The target is a cation-translocating P-type ATPase from Actinomycetota.

Target sequence: MPATETVRLDVEGMTCASCASRIERVLGKQDGVSEAVINYATGDAKVVFDPDLTGIGSLAEAVDKIGYGIRATEEHPAVPDAEVR

Starting nanobody (numbered sequentially, not by an antibody scheme): QVQLVESGGGLVQPGRSLRLSCAASGYRISLYNIAWYRQAPGKQRELVASISDRGRTDYADSVKGRFTISRDNGKNTVYLQMNSLKPEDTAVYYCNVEYTNYWGQGTQVTVSS

In silico complex, binder last:
């Protein structure tokens, strides 16, 4: 069973709801991503990925390349087991 | 807590080498892009080298062929091998986890005859 990791990213520069959908599409097309959900109202992005296929740097870079500000949240580094609350 | 600690700086003569280390704690660097920056007195901080989570490296033109960035994920550490050092390389060197506010405190490199 492949391990997955979850990262929360802070996305800036979204000016409409369709921006969130575009970012979700770009992230979802990244190799190893199983879930990408953007909350337009908060700018929070949740991405579930296989760390053997991709990483947080690559995911953030993909968002940056399509023109949105990106930052890993204060919750990083994530603690996969039990999640840091 | 997340910490980055740079080490390996010092005073050396031109033409000599130094190896800088950026040791991380509190997170796994294997998932992140890591960069070395430097800042000389009176100058803006500039990118020196970066290494992606997949191992892709990039270098500033001024250091290409002389500096090599590498990572050891088992030791959670990134290295900058600096060969053929020049007085122009004198600066405080910082490591940074890209797309975060995590920076080290810096290590001084001085190249002087």
């Amino acid at each position: 069973m492949p391990a997955t990791e979850t990262v929360r990213l802070d996305v800036e520069g979204m000016t409409c709801a369709s921006c969130a959908s575009r970012i979700e599409r770009v992230l979802g097309k990244q190799d190893g991503v199983s879930e990408a959900v953007i909350n337009y109202a908060t700018g929070d992005a949740k991405v579930v990925f296989d760390p053997d296929l991709t990483g947080i740097g690559s995911l953030a870079e993909a968002v940056d390349k399509i023109g949105y500000g990106i930052r890993a949240t204060e919750e990083h580094p994530a603690v996969p087991d039990a999640e840091v609350r | 807590q997340v910490q980055l600690v740079e080490s390996g700086g010092g005073l050396v003569q031109p033409g000599r080498s130094l190896r800088l280390s950026c040791a991380a704690s509190g997170y796994r660097i294997s998932l992140y892009n890591i960069a070395w920056y430097r800042q000389a007195p009176g100058k803006q901080r500039e990118l020196v080298a970066s290494i992606s989570d997949r191992g892709r490296t990039d270098y500033a033109d001024s250091v290409k062929g002389r500096f090599t960035i590498s990572r050891d994920n088992g030791k959670n550490t990134v290295y900058l091998q600096m060969n053929s050092l020049k007085p122009e390389d004198t600066a405080v060197y910082y490591c940074n986890v890209e797309y975060t506010n995590y920076w080290g405190q810096g290590t001084q490199v001085t190249v002087s005859s």

All structures and binding effects here are computed rather than measured, so they may be mistaken.

Bottom line on Tyr32→Leu/Arg54→Pro: much poorer predicted binding than the starting nanobody. Binder Tyr32 in CDR1 rests against target Ile56, and binder Arg54 in CDR2 hydrogen-bonds to the backbone of target Leu53. The variant has no reliable pose, so there are no new contacts to inspect. Losing the ring or constraining CDR2 with proline could each be responsible, and the start remains the running best.

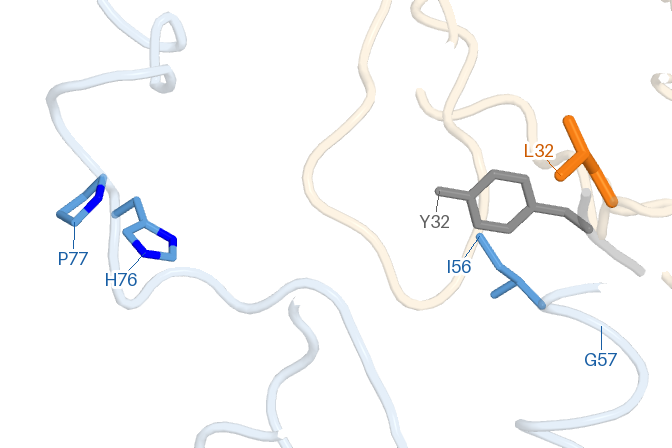
Tyr32→Leu near target Ile56 and Pro77, with the old side chain gray, the new one orange and target residues blue. Each close-up shows one of several predicted models, with close polar atoms joined by dashes; only those that persist from model to model count as bonds in the text.

The predicted binding outcome for Leu31→Val/Tyr99→Glu, compared with the running best, is a large loss. Binder Leu31 touches target Phe49, Pro51 and Ile56, while Tyr99 in CDR3 lies across target Ala60, Glu61, Asp64 and Ile70. The variant cannot be placed with confidence. Valine has less reach, and glutamate would face two acidic side chains, so both mutations are suspects.

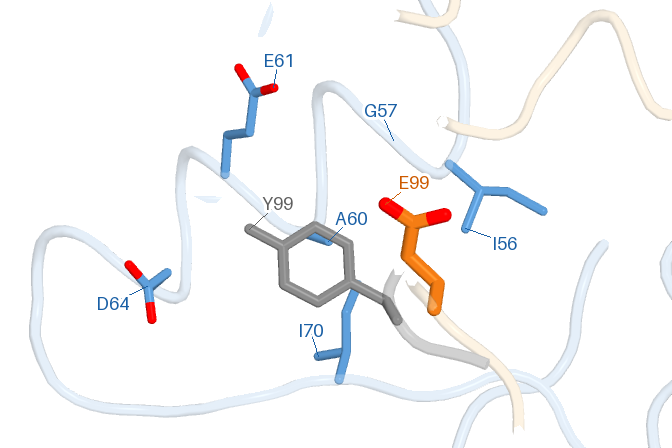
Tyr99→Glu beside target Ala60, Glu61, Asp64 and Ile70.

Note re Leu31→Tyr/Tyr32→Trp: this sharply weakens predicted affinity. Both original CDR1 residues lean on target Ile56, and the backbone of Leu31 hydrogen-bonds to the backbone of target Ile56 and Gly57. No convincing complex emerges with the larger rings. Backbone pairing needs a close approach, which extra bulk may prevent.

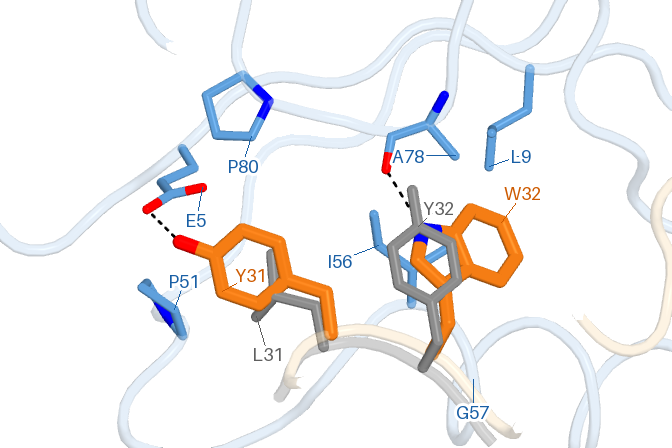
Leu31→Tyr/Tyr32→Trp around target Pro51, Ile56 and Gly57.

Our model estimates that Tyr32→Trp/Asn33→Glu greatly diminishes binding. In the running best, binder Tyr32 and Asn33 sit on target Ile56 and Gly57, respectively; in the variant, their placement is uncertain. Tryptophan at position 32 is shared with the previous variant, but it has company each time, so it cannot take the blame alone.

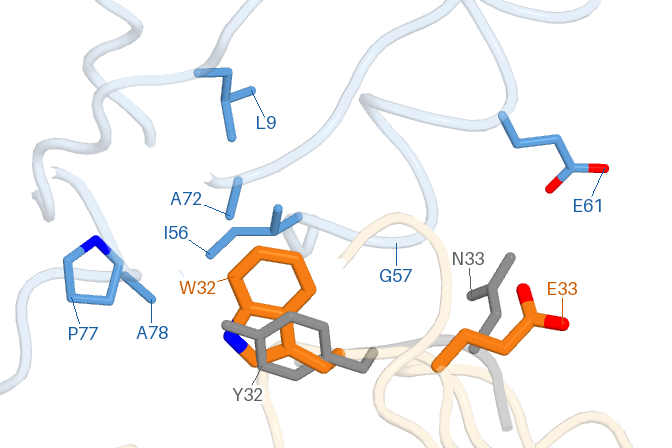
Tyr32→Trp/Asn33→Glu with target Ile56, Gly57 and Glu61.

Scoring Tyr27→Leu/Arg28→Tyr/Tyr32→Ile/Tyr99→Gln suggests far poorer binding in the model. Binder Tyr27 normally meets target Pro77, and binder Arg28 forms a salt bridge with target Glu5. The variant gives up that charge along with the rings at 27, 32 and 99, plausibly too much at once, and finds no dependable pose.

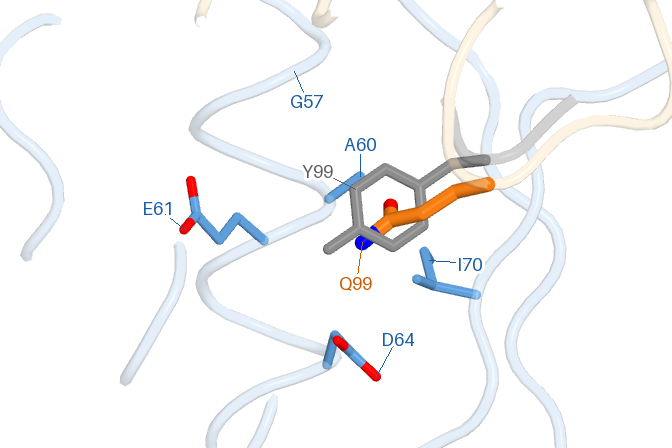
Tyr99→Gln, laid onto the earlier design's pose, near target Ala60, Glu61 and Asp64.

Bottom line on Tyr27→Trp/Arg28→His/Arg54→Asn/Tyr99→Asn: much worse predicted binding, with no trustworthy complex. Histidine is mostly neutral and a poor substitute for arginine opposite target Glu5. Asparagine can hydrogen-bond, but is probably too short to reproduce binder Tyr99's bond to target Asp64 and its coverage of that helix.

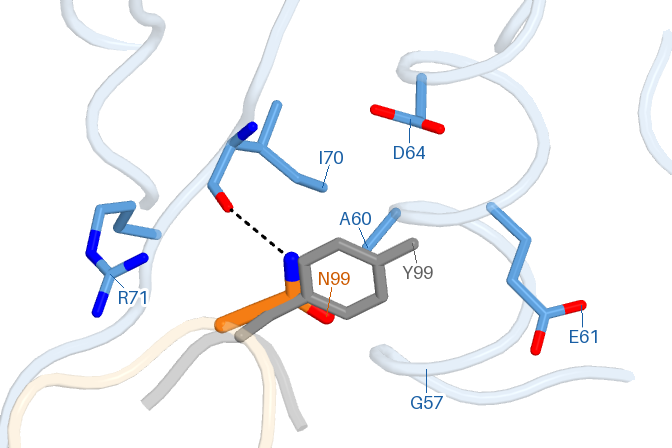
Tyr99→Asn among target Ala60, Glu61, Asp64 and Ile70.

Against the running best, the computed binding outcome for Arg28→Thr/Tyr32→Phe/Arg54→Thr/Tyr99→Met is a heavy loss. The mutations remove the binder groups that bond to target Glu5, Asp64 and the Leu53 backbone, and the resulting pose is unreliable. Phenylalanine and methionine keep hydrophobic surface, but that apparently does not suffice in this combination.

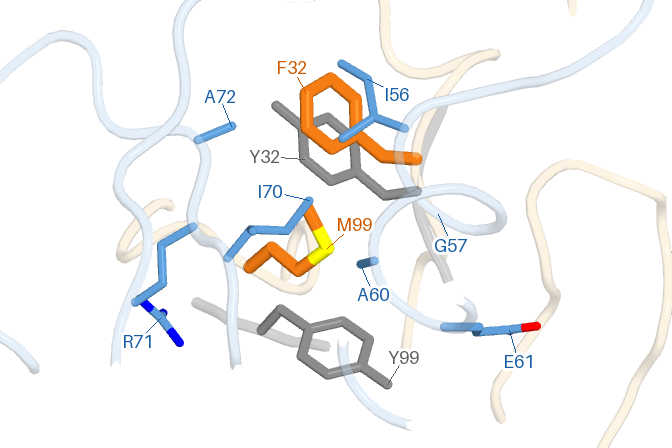
Tyr32→Phe/Tyr99→Met near target Ile56, Ala60, Glu61 and Ile70.

Note re Leu31→Gln/Tyr102→Lys: predicted affinity stays about where it was. Binder Gln31 keeps the backbone pairing and the contacts with target Phe49 and Ile56, trading target Pro51 for a hydrogen bond to Glu5. Binder Asn33 also gains a bond to target Glu61. In CDR3, Tyr102 only grazes target Glu74, and lysine finds no lasting partner. Position 31 thus seems able to accept a polar side chain when its backbone stays put. Neither mutation is carried forward.

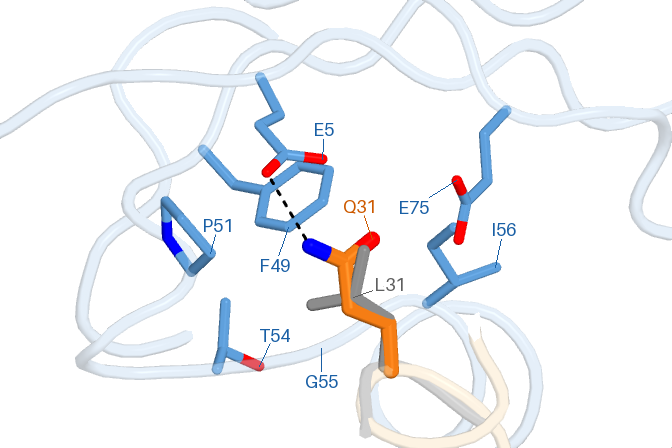
Leu31→Gln with target Glu5, Phe49, Pro51 and Ile56.

Our model estimates that Leu31→Tyr/Tyr32→Trp/Asn33→Tyr/Asp53→Glu severely reduces binding. Asp53 in CDR2 hydrogen-bonds to the backbone of target Gly57 and Ser58 and to the Ser58 side chain. This is the start of a helix, where exposed backbone NH groups suit a carboxylate. Glutamate may overshoot, and three enlarged CDR1 residues may crowd the site, but there is no credible pose to check.

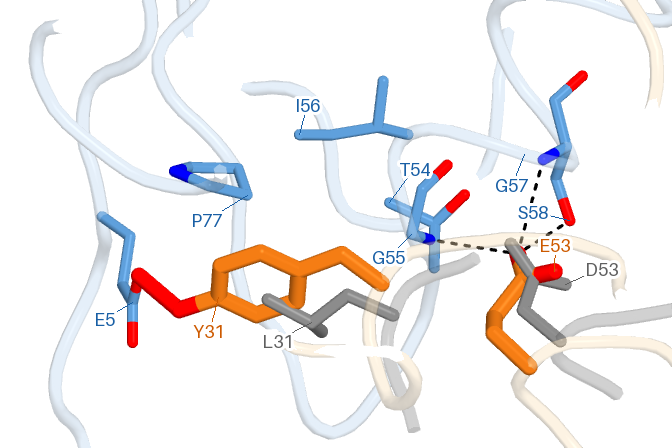
Leu31→Tyr/Asp53→Glu around target Gly55, Ile56, Gly57 and Ser58.

Scoring Leu31→Ile/Asp53→Glu/Arg54→His/Thr100→Ala points to much weaker predicted binding, and the complex is poorly defined. Thr100 in CDR3 bonds to target Arg71 through its own backbone, which alanine could in principle still do. Lengthening binder Asp53 again looks suspicious, although the changes at 31 and 54 cannot be excluded.

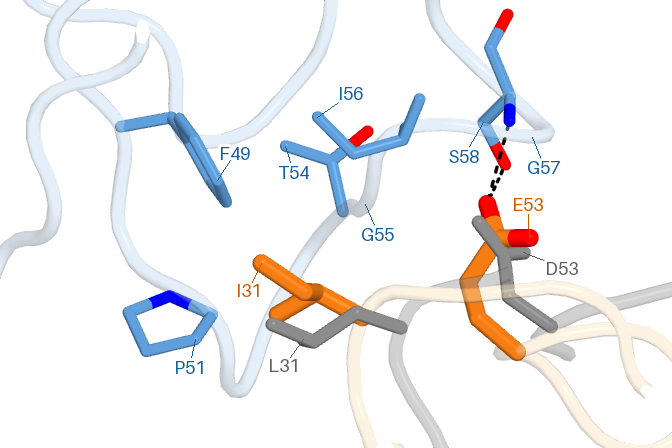
Leu31→Ile/Asp53→Glu near target Phe49, Ile56, Gly57 and Ser58.

Bottom line on Asp53→Ser/Tyr99→Trp: a steep drop in predicted binding. The two original binder residues hold the same target helix, one at Gly57 and Ser58, the other around Ala60 to Asp64. Serine drops the charge and tryptophan replaces the phenol with a wider ring, so both holds may suffer. No clear binding mode remains.

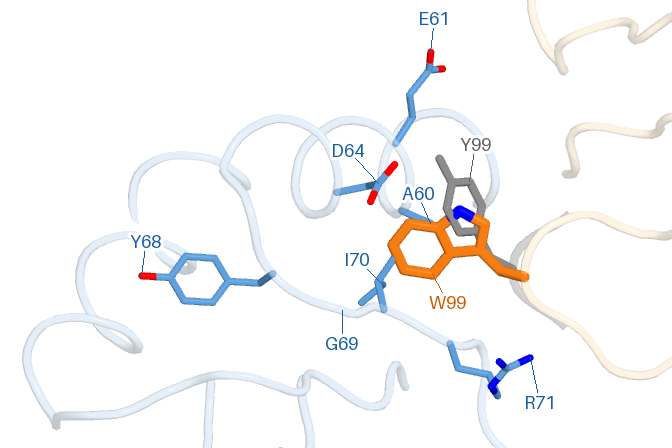
Tyr99→Trp, superimposed on the earlier design's pose, beside target Glu61, Asp64 and Ile70.

The modelled binding outcome for Tyr32→Val/Asn33→Ser/Asp53→Ser/Arg56→Val, relative to the running best, is a large loss. Smaller side chains would cover less of target Gly55 through Ser58, and valine cannot replace the salt bridge from Arg56 in CDR2 to target Glu61. That reading is tentative because the pose is uncertain. The starting nanobody is still the running best.

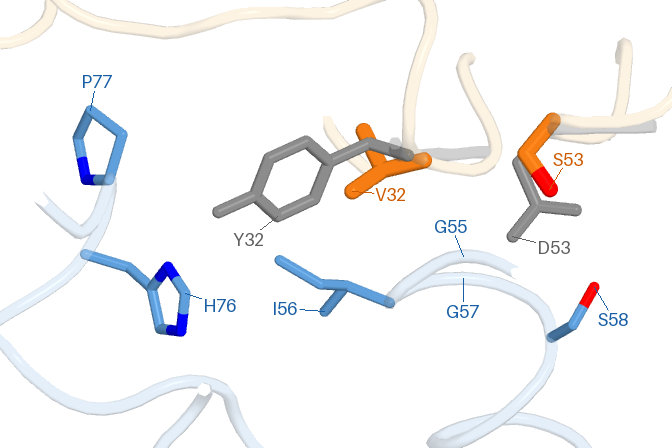
Tyr32→Val/Asp53→Ser, laid onto the earlier design's pose, with target Ile56, Gly57 and Ser58.

Note re Asn33→His/Thr100→Phe: this improves predicted affinity. Where binder Asn33 simply touches target Gly57, His33 also reaches Ser58 and Glu61, hydrogen-bonding to Glu61 and the Gly57 backbone. At binder position 100, the backbone bond to target Arg71 gives way to a phenyl ring nestled against target Leu9, Ile56, Ala60 and Ile70.

The pose shifts, costing binder Arg56 its salt bridge and binder Tyr99 both its bond to target Asp64 and its contact with Ile70. Covering the hydrophobic patch and adding the histidine bonds probably outweigh those losses, though their shares cannot be separated. Both mutations enter the running best.

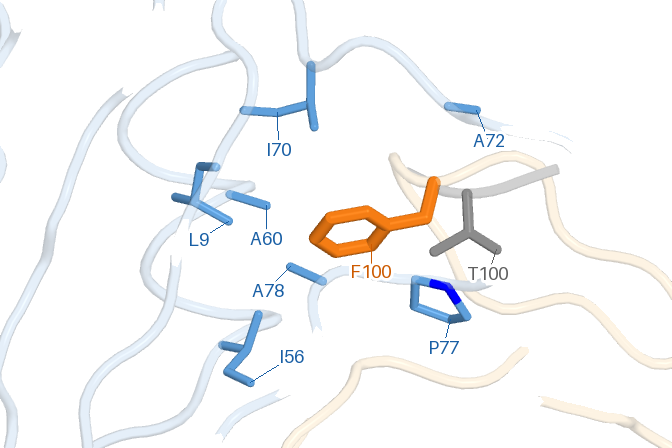
Thr100→Phe with target Leu9, Ile56, Ala60 and Ile70.

Our model estimates that Leu31→Met/Asp53→His strongly diminishes binding. In the new running best, binder Leu31 still pairs with the target backbone, and binder Asp53 bonds to the backbone of target Gly55, Gly57 and Ser58. The variant has no settled placement. Methionine is a fairly mild substitution, whereas a largely neutral ring seems unlikely to stand in for that carboxylate.

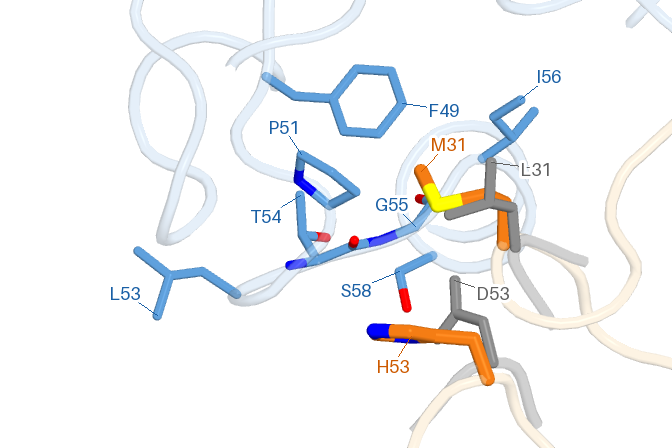
Leu31→Met/Asp53→His, overlaid on the earlier design's pose, near target Pro51, Gly55, Ile56 and Ser58.

Scoring Leu31→Met/Tyr32→Phe suggests essentially unchanged binding in the model. Binder Met31 keeps leucine's contacts and adds target Phe49, while binder Phe32 stays on target Ile56 but leaves Pro77. Methionine being tolerated here points toward Asp53→His as the main problem in the previous variant. The running best keeps Leu31 and Tyr32.

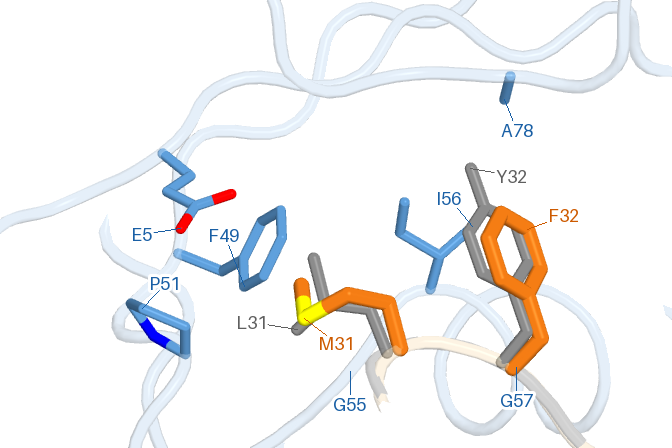
Leu31→Met/Tyr32→Phe beside target Phe49, Pro51 and Ile56.

Bottom line on Tyr27→Phe/Ser30→Arg: improved predicted binding. Binder Phe27 meets target Pro77 just as tyrosine does. Ser30 in CDR1 has no stable partner, but arginine is long enough to hydrogen-bond to the backbone of target Pro51. The salt bridge from binder Arg56 to target Glu61 also returns. Arg30 is the tempting explanation, but it is not tested alone, and both mutations are carried forward.

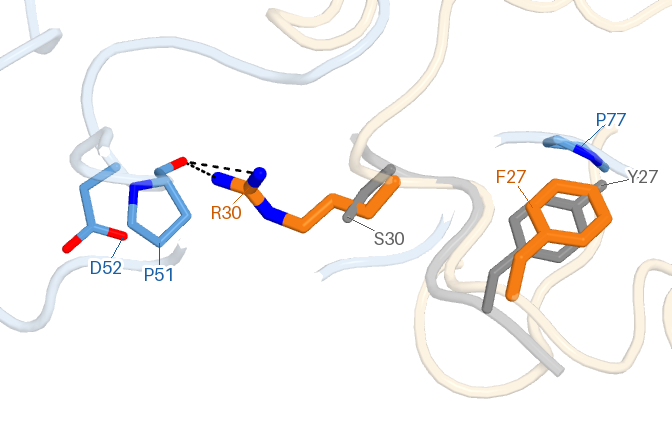
Tyr27→Phe/Ser30→Arg with target Pro51, Asp52 and Pro77.

The expected binding outcome for Arg28→His/Tyr32→Met/Asp53→Ser/Tyr99→Lys, next to the running best, is a major loss. These mutations alter the binder's partners for target Glu5, Ile56 and the start of the helix, leaving no reliable pose. Lysine might look attractive near target Glu61 and Asp64, but it lacks tyrosine's flat packing face, and any benefit from its charge does not rescue this set.

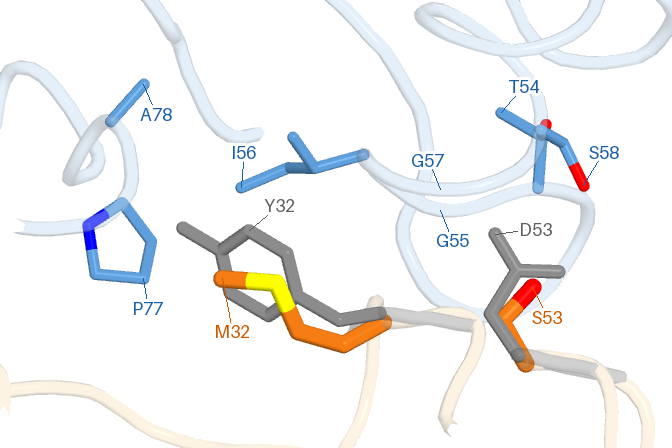
Tyr32→Met/Asp53→Ser, placed on the earlier design's pose, near target Ile56, Ser58 and Pro77.

Note re Arg28→Leu/Leu31→Phe/His33→Tyr/Asp53→Thr: computed affinity falls sharply, and the variant's position on the target is unresolved. Leucine cannot form the salt bridge to target Glu5, and threonine lacks aspartate's charge. Tyrosine may also be too long to copy binder His33's bond to target Glu61. None of these mutations is kept.

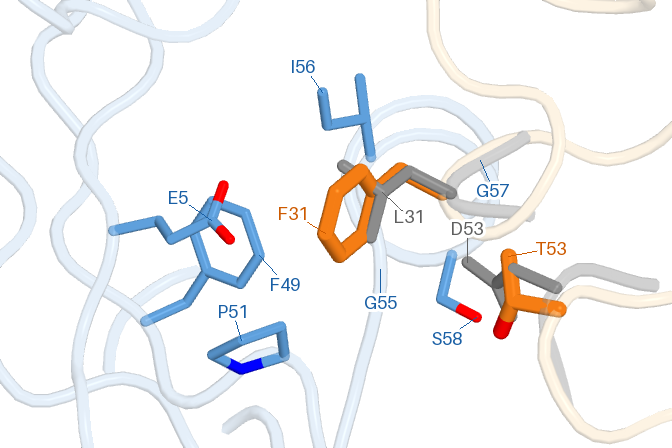
Leu31→Phe/Asp53→Thr, laid onto the earlier design's pose, with target Phe49, Ile56, Gly57 and Ser58.

Our model estimates that Phe27→Met/Ile34→Met/Arg54→Glu/Thr57→Ile boosts binding. The mutated residues' own contacts do not explain it. Binder position 27 leaves target Pro77 and only brushes Glu75. Binder Arg54 bonds to the backbone of target Asp52 and touches Leu53 and Thr54, whereas its glutamate replacement hardly reaches target Ser58. Binder positions 34 and 57 make no persistent contact before or after.

The pose does move, however. Binder Arg28 gains a salt bridge and a backbone hydrogen bond to target Glu75, and binder Tyr32 picks up target Thr73. Meanwhile, binder Arg56 loses its salt bridge to target Glu61, and binder Tyr102 comes off target Pro77. The benefit may come indirectly from this reseating, and all four mutations are kept.

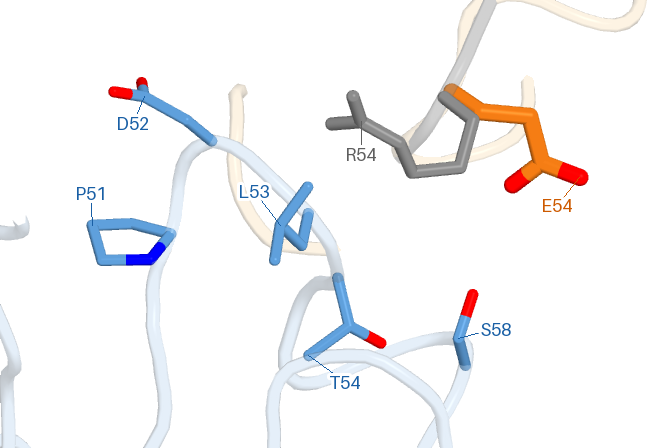
Arg54→Glu near target Asp52, Leu53, Thr54 and Ser58.

That variant is the best overall, with far better predicted binding than the start. It carries Tyr27→Met/Ser30→Arg/Asn33→His/Ile34→Met/Arg54→Glu/Thr57→Ile/Thr100→Phe.

Final sequence: QVQLVESGGGLVQPGRSLRLSCAASGMRIRLYHMAWYRQAPGKQRELVASISDEGRIDYADSVKGRFTISRDNGKNTVYLQMNSLKPEDTAVYYCNVEYFNYWGQGTQVTVSS

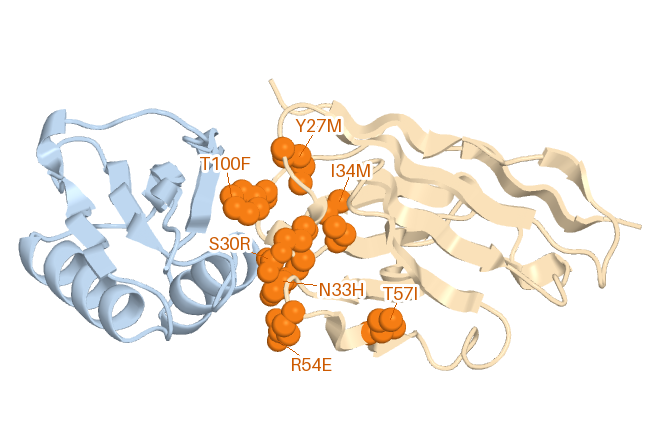
The whole final complex, with the target pale blue, the binder pale orange and side chains that differ from the start as orange spheres.

For this target, the predictions favor a binder that grips the helix running from Ile56 to Asp64 and covers the hydrophobic patch beside it. On the binder, that means Asp53 at the start of the helix, His33 bonding to target Glu61, Tyr99 along the helix face, and Phe100 against target Leu9, Ile56, Ala60 and Ile70. Binder position 31 should preserve backbone pairing with target Ile56 and Gly57, as leucine, methionine and glutamine do, with tyrosine or phenylalanine next door at 32. Around the edge, the favored design has binder Arg28 bridging target Glu5 and Glu75, with binder Arg30 and Tyr102 bonding to the backbone of target Pro51 and Thr73, respectively.

The predictions argue against replacing binder Arg28, Asp53 or Tyr99, putting aromatic or beta-branched residues at 31, or using tryptophan or a nonaromatic residue at 32. Every such variant fares far worse, although each carries other mutations too. Binder positions 27 and 54 appear more forgiving, since both give up their original contacts in the best design.